The target, a metallophosphoesterase from Bosea: MSKIWFTADTHFMHANVIKYCKRPFASADDMDAHMIEAWNAVVGKNDLVFHLGDFAISRDPRTVRRIFSQLNGSKHLTPGNHDAAATLALPWAKTDQIQFKTVDGLQIVMSHYAMRVWPGQHYGAIQLYGHSHGNLAATRNSIDVGVDCWGFAPVSIEDIRLRLAEAAEPAIEEPRGGLTVR

The starting binder, a 74-residue minibinder: RLRFEVKNARTRRRVTDPAFRVTEVRASGDGTLDVTLANGVVVRFDLILALRRKVPLQPFMYEGRSYYLRAERV

The site included a target helix carrying Asp30, His34 and Glu37, a helical stretch carrying Asp159, Leu162 and Arg163, and loops containing Pro24, Phe25 and Trp150. It mixed acidic side chains with hydrophobic patches. All structures and binding changes described here were computational predictions, not observations. Each candidate was built on the incumbent, the best design up to that point.

## Candidate 1: position 71

Computationally, the binder carrying p.Ala71Leu bound far more favorably than the starting design and became the incumbent. Neither side chain at this strand position touched the target consistently, so any effect was probably indirect. Elsewhere, binder Arg10 gained a salt bridge to target Asp29, and binder Leu49 and Leu57 settled against target Asp159 and Ala38, respectively. Binder Ile48 lost its packing against target Arg163.

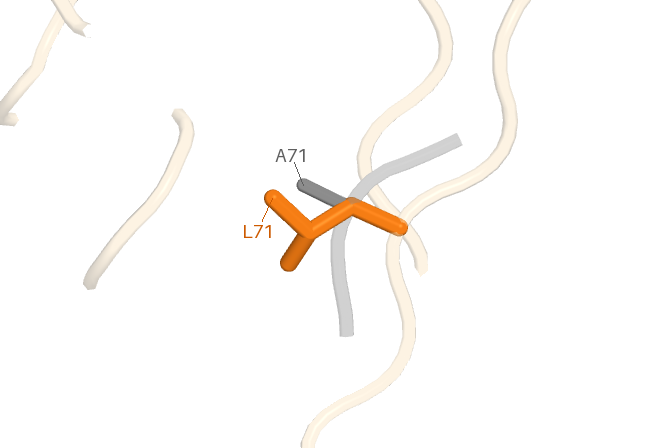
Binder p.Ala71Leu, with the old side chain gray and the new one orange; target residues, blue in these close-ups, were too distant to draw. In every panel, a dashed line is a polar contact in that particular model; the text counts only contacts that most of the models share.

## Candidate 2: positions 9, 49 and 64

The model indicated that p.Ala9Leu/p.Leu49Glu/p.Gly64Ser greatly weakened the interface, and it could not place the binder reliably. Binder Leu49 had rested against target Trp150 and Asp159, where a glutamate would replace hydrophobic packing with a potentially repulsive charge. The two loop residues had only grazed the target. No single mutation could be blamed, and the incumbent stayed.

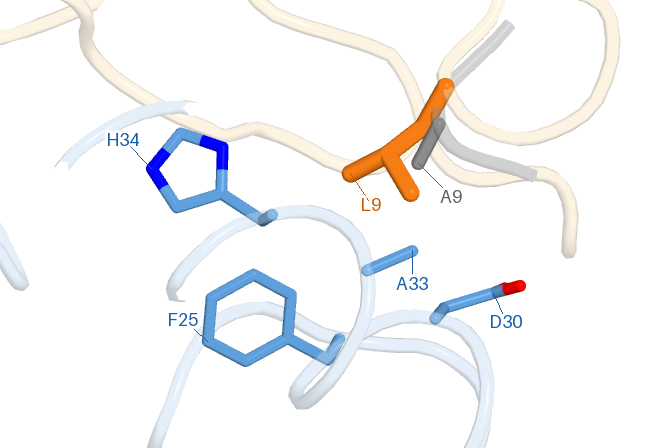
Binder p.Ala9Leu with target Phe25, Asp30, Ala33 and His34.

## Candidate 3: position 12

The mutation p.Arg12Phe had no net effect on predicted binding and was not kept. Binder loop residue Arg12 had formed a salt bridge with target Glu37, whereas phenylalanine lay against Ala33 and Glu37. Binder Tyr68 also lost its hold on Glu37, while binder Arg53 gained a hydrogen bond to the target's Ala153 backbone. The new contacts may have offset the losses.

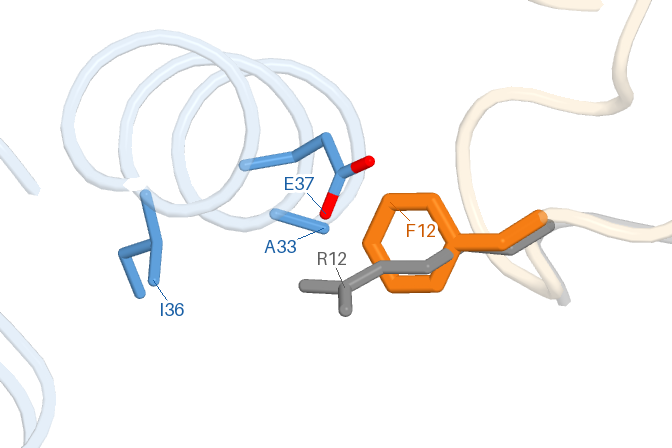
Binder p.Arg12Phe with target Ala33, Ile36 and Glu37.

## Candidate 4: positions 10, 12 and 65

With p.Arg10Ala/p.Arg12Asn/p.Arg65Gln, the binder was predicted to bind much more loosely, and the incumbent stood. The shorter, neutral residues at 10 and 12 gave up salt bridges to target Asp29, Asp30 and Glu37, leaving only glancing contact. Position 65 brushed target Ala26 either way. Since Arg12 had been replaceable, losing Arg10 was a plausible cause, though it was not isolated.

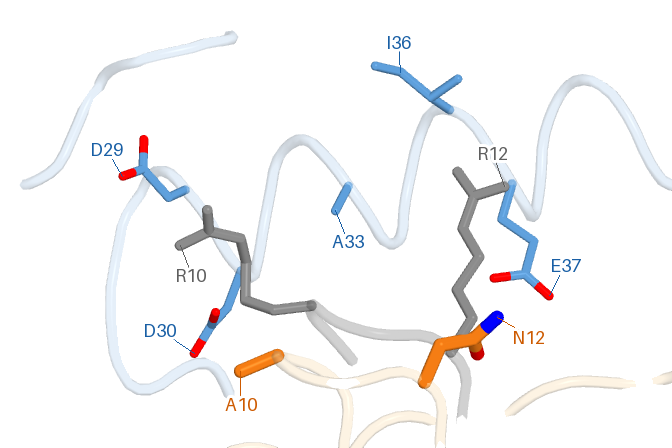
Binder p.Arg10Ala/p.Arg12Asn with target Asp29, Asp30, Ala33 and Glu37.

## Candidate 5: position 64

In the calculations, p.Gly64Leu bound far less favorably than the incumbent and was dropped. Binder Gly64 had made only marginal contact with target Ala26, yet no dependable binding arrangement emerged without it. Glycine permits backbone angles that other residues resist, so this loop may have needed it to turn. That would also fit the serine in candidate 2.

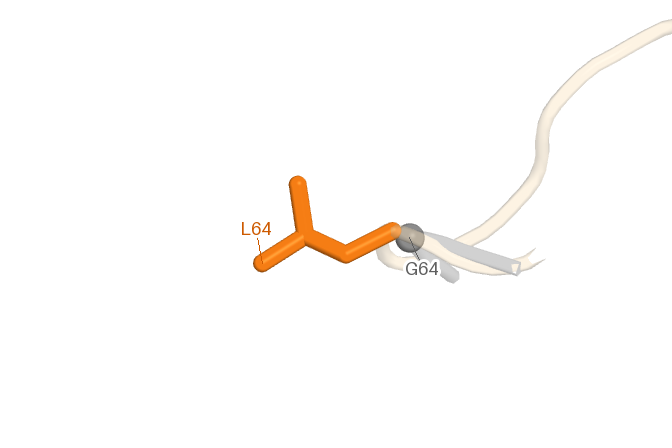
Binder p.Gly64Leu, with no target residue near enough to draw.

## Candidate 6: position 48

According to the model, p.Ile48Tyr weakened the interface severely, so isoleucine remained. This residue on the binder's helix had lightly touched target Leu162 and Glu166, but tyrosine found no stable partner. The contacts that binder Arg10, Leu49 and Leu57 had gained in candidate 1 also vanished, suggesting that the rigid ring disturbed the binder's overall seating.

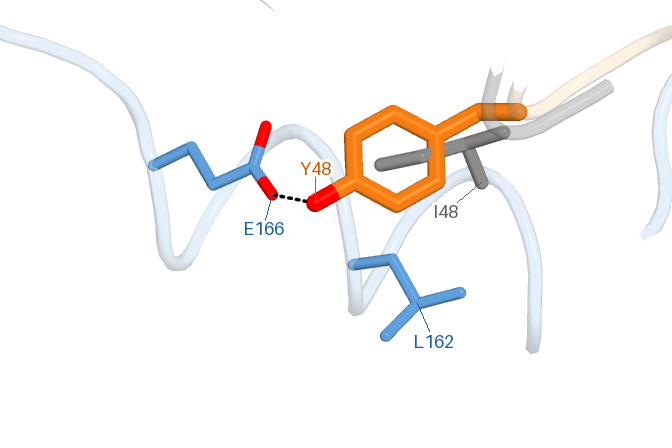
Binder p.Ile48Tyr with target Leu162 and Glu166.

## Candidate 7: position 56

The mutation p.Pro56Val enhanced predicted binding and was carried forward. Neither residue contacted the target steadily. Nearby, binder Arg53 traded a hydrogen bond to the target's Trp150 backbone for a salt bridge with Asp159. Valine suits a strand better than proline does, and may have better supported the segment carrying the binder's interface residues Leu57, Pro59 and Met61.

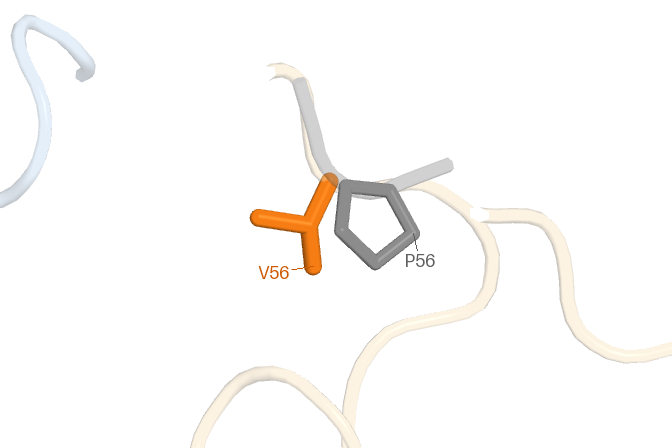
Binder p.Pro56Val, with no target residue within drawing range.

## Candidate 8: positions 46, 53 and 61

The binder with p.Asp46Gln/p.Arg53Tyr/p.Met61Val was expected to bind more loosely and did not displace the incumbent. Binder Gln46 replaced a salt bridge to target Arg163 with hydrogen bonds to that residue and the Cys149 backbone. Binder Tyr53 gave up the charge pairing with target Asp159, instead packing against it and Val42 and hydrogen bonding to the Ser156 backbone. The shorter Val61 kept target Pro24 and Phe25 but missed Ala26. The new contacts apparently fell short, though individual costs could not be separated.

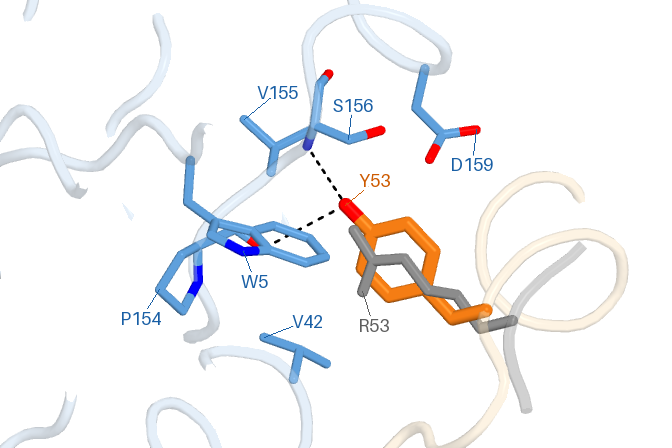
Binder p.Arg53Tyr with target Val42, Pro154, Ser156 and Asp159.

## Candidate 9: positions 48, 52 and 61

Computationally, p.Ile48Asp/p.Arg52Met/p.Met61Ala compared very unfavorably with the incumbent and was discarded. Binder Asp48 gained a salt bridge to target Arg163 but sat near the like charge of Glu166. Binder Met52 kept the packing against target Glu158 and Leu162 without the salt bridge to Asp159. Binder Ala61 retained only a faint touch on target Pro24, leaving Phe25 and Ala26. Repulsion and lost packing could each have contributed.

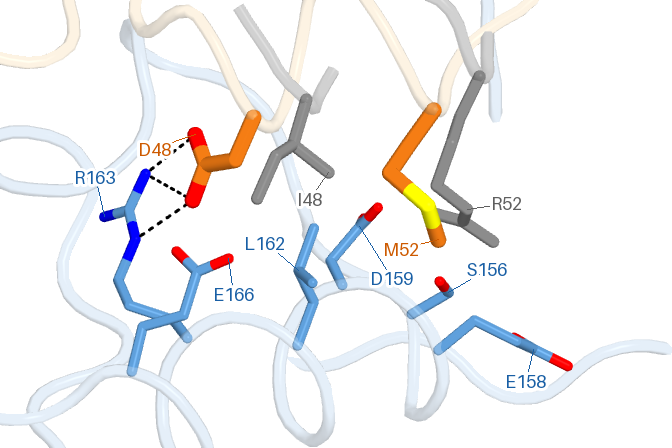
Binder p.Ile48Asp/p.Arg52Met with target Glu158, Asp159, Leu162, Arg163 and Glu166.

## Candidate 10: position 7

The model suggested that p.Lys7Arg left interface strength about the same, and it was not adopted. On the binder's first strand, lysine had made no lasting contact, while arginine reached target Glu37 to form a salt bridge. Binder Arg12 and Tyr68 already engaged that glutamate, so another partner may have added little.

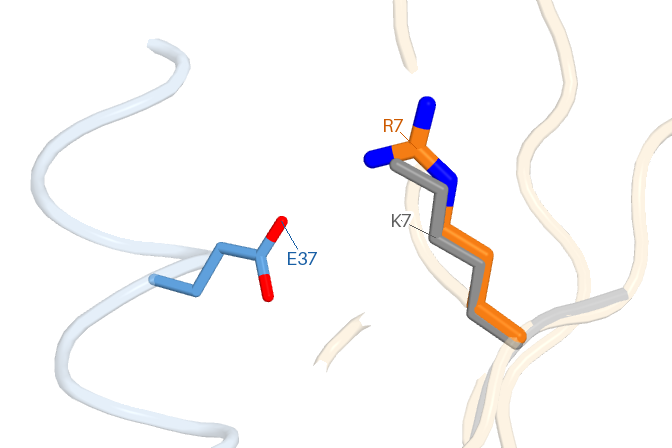
Binder p.Lys7Arg with target Glu37.

## Candidate 11: position 52

The change p.Arg52Pro had no appreciable effect on computed binding, and the incumbent was retained. Proline lost the arginine's packing against target Glu158 and Leu162 and its salt bridge to Asp159, which it merely skimmed. Binder Ile48 picked up packing against Asp159. The contacts did not readily explain why so much could be lost at no apparent cost.

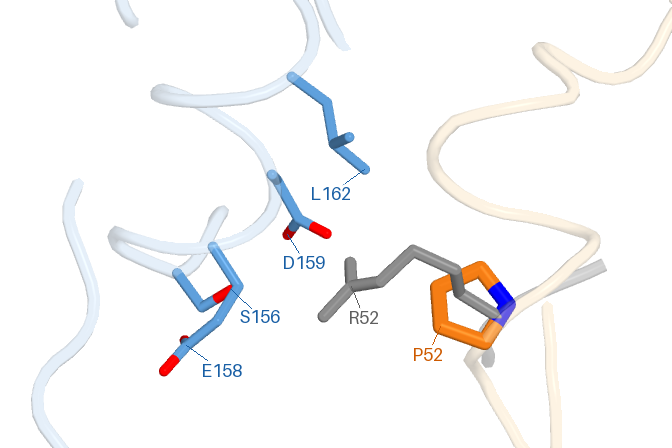
Binder p.Arg52Pro with target Glu158, Asp159 and Leu162.

## Candidate 12: positions 11, 48 and 50

With p.Thr11Ser/p.Ile48Leu/p.Ala50Val, the binder was predicted to bind more tightly, and all three mutations entered the incumbent. Binder Ile48 had packed against target Leu162 alone, while leucine also reached Asp159 and Arg163; binder Leu49 let go of Asp159. Positions 11 and 50 made no sustained target contact before or after. Leucine's different branching and preference for helices offered a plausible explanation, but its share was not isolated.

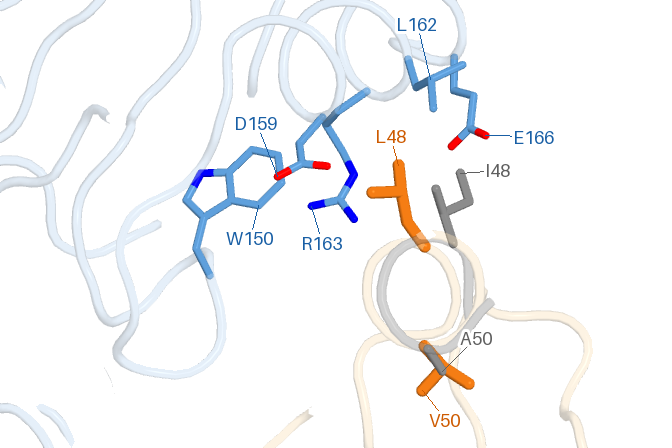
Binder p.Ile48Leu/p.Ala50Val with target Trp150, Asp159, Leu162 and Arg163.

## Candidate 13: position 52

In the calculations, the binder carrying p.Arg52Ile bound far less favorably than the incumbent and was set aside. Isoleucine packed against target Asp159 and Leu162 but lost the salt bridge and the Glu158 contact. Binder Leu49 took over from Leu48 against Asp159. Lost charge alone was an inadequate explanation, since proline had been tolerated, albeit in an earlier incumbent. A branched hydrophobic group may have fitted poorly against the aspartate.

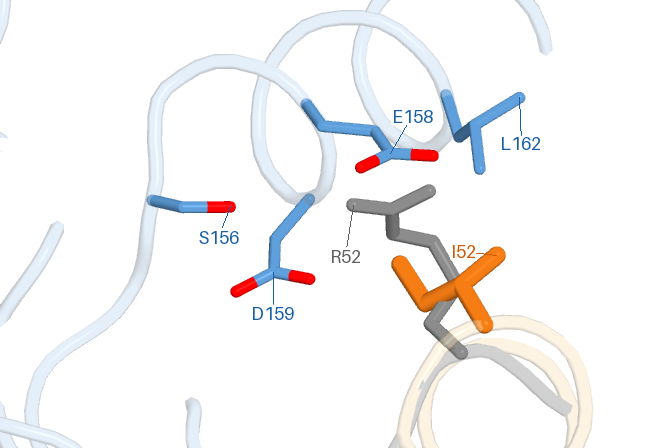
Binder p.Arg52Ile with target Glu158, Asp159 and Leu162.

## Candidate 14: positions 10, 46 and 48

The model indicated that p.Arg10Lys/p.Asp46Glu/p.Leu48Tyr sharply weakened the interface, so none was kept. Binder Lys10 held target Asp29 but lost Asp30, while Glu46 preserved the salt bridge to target Arg163. Binder Tyr48 hydrogen bonded to Arg163 but left Leu162, and binder Leu49 shifted from target Trp150 to Asp159. Tyrosine was suspect after candidate 6, although lysine's narrower charge pairing could also have mattered.

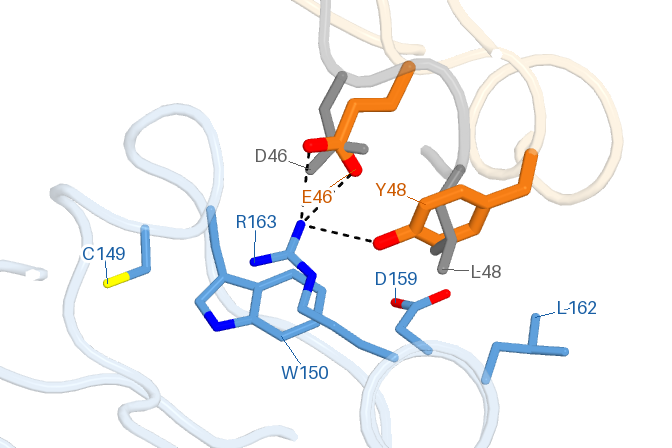
Binder p.Asp46Glu/p.Leu48Tyr with target Trp150, Asp159, Leu162 and Arg163.

## Candidate 15: position 48

The mutation p.Leu48Arg produced no net change in predicted binding, and leucine stayed. Arginine kept contact with target Leu162 and exchanged packing against Asp159 and Arg163 for a salt bridge with Glu166. Binder Leu49 again moved from target Trp150 to Asp159. Unlike a tyrosine ring, arginine's flexible chain could apparently lie along Leu162 while delivering its charge to an acidic neighbor.

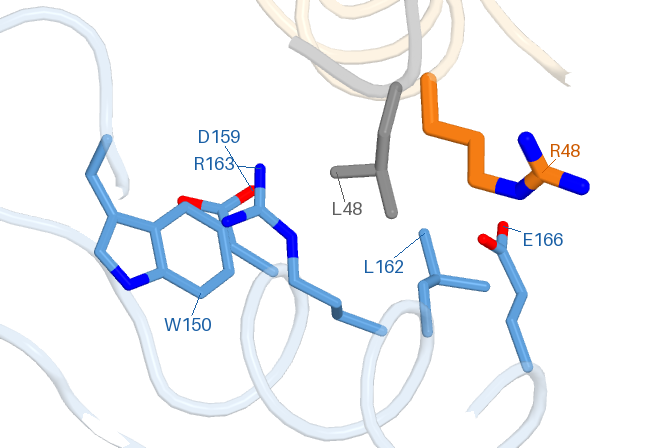
Binder p.Leu48Arg with target Asp159, Leu162, Arg163 and Glu166.

## Candidate 16: position 53

With p.Arg53Gln, the binder was expected to bind much like the incumbent, which remained in place. Binder Arg53 had formed a salt bridge with target Asp159 and a hydrogen bond to the Pro154 backbone. Glutamine kept only a hydrogen bond to Asp159, suggesting that a neutral polar partner sufficed at this loop position.

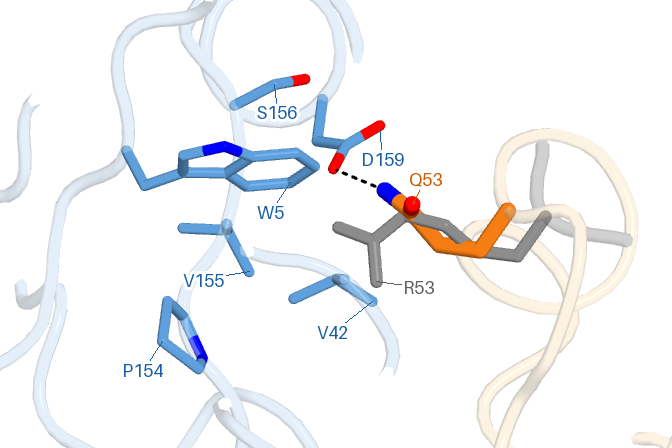
Binder p.Arg53Gln with target Pro154, Ser156 and Asp159.

## Candidate 17: positions 57, 61 and 68

Computationally, p.Leu57Tyr/p.Met61Tyr/p.Tyr68Leu bound far less favorably than the incumbent and was rejected. Its placement was too uncertain to assign new contacts. Binder Leu57 had rested against target Glu37 and Ala38, Met61 against target Pro24 to Ala26, and Tyr68 against target His34 and Glu37. Adding rings at 57 and 61 while removing the hydrogen-bonding ring at 68 may have spoiled the fit of these strands.

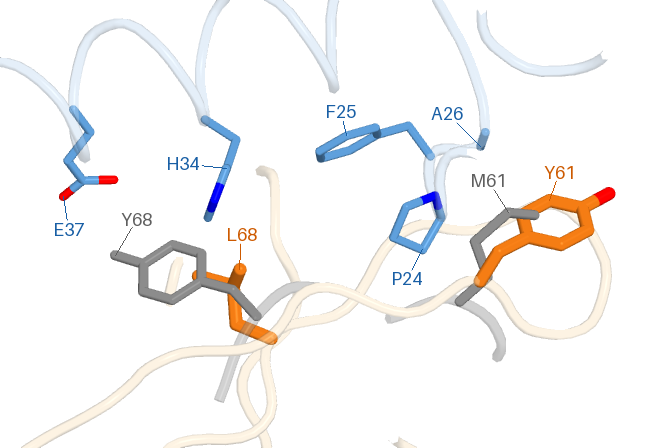
Binder p.Met61Tyr/p.Tyr68Leu with target Pro24, Phe25, Ala26, His34 and Glu37.

## The resulting design

The best design was candidate 12: RLRFEVKNARSRRRVTDPAFRVTEVRASGDGTLDVTLANGVVVRFDLLLVLRRKVVLQPFMYEGRSYYLRLERV

It carried p.Thr11Ser/p.Ile48Leu/p.Ala50Val/p.Pro56Val/p.Ala71Leu and was predicted to bind far better than the start, with a confidently modelled interface. Of these residues, only Leu48 contacted the target steadily.

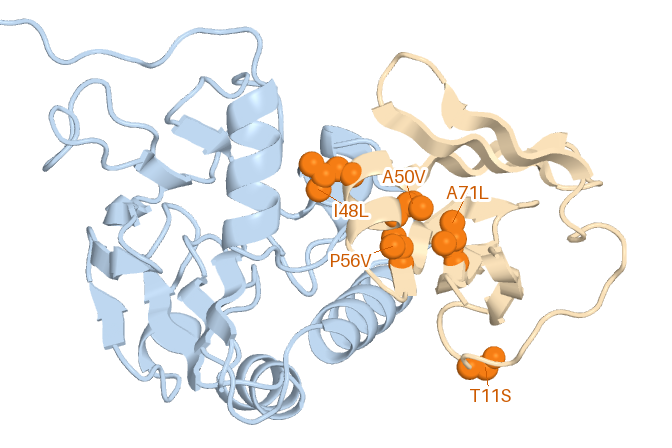
The final complex, with the target pale blue, the binder pale orange and side chains differing from the start as orange spheres.

## What the predictions favored

Against the target's acidic residues, the predictions favored binder Arg10 spanning Asp29 and Asp30, and Arg52 and Arg53 beside Asp159. Binder Asp46 supplied the opposite charge for target Arg163. Not every salt bridge was needed: phenylalanine at 12, proline at 52 and glutamine at 53 were each tolerated, and arginine at 7 added nothing evident.

Hydrophobic packing came from binder Leu48 against target Leu162, where arginine also served, from Leu49 against target Trp150, and from Leu57, Pro59 and Met61 across the target's Pro24 loop and Glu37 helix. Binder Ser66 and Tyr68 added hydrogen bonds to target Asp30 and Glu37. Apart from position 48, these residues were changed only in combinations or not at all, so their individual importance remained uncertain.

Away from direct contact, the predictions favored binder Leu71 and Val56 and the retention of Gly64. The clearest substitutions to avoid were tyrosine at 48, isoleucine at 52 and leucine at 64. Evidence from combinations also argued against replacing Arg10, shortening Met61 or placing acids at 48 or 49.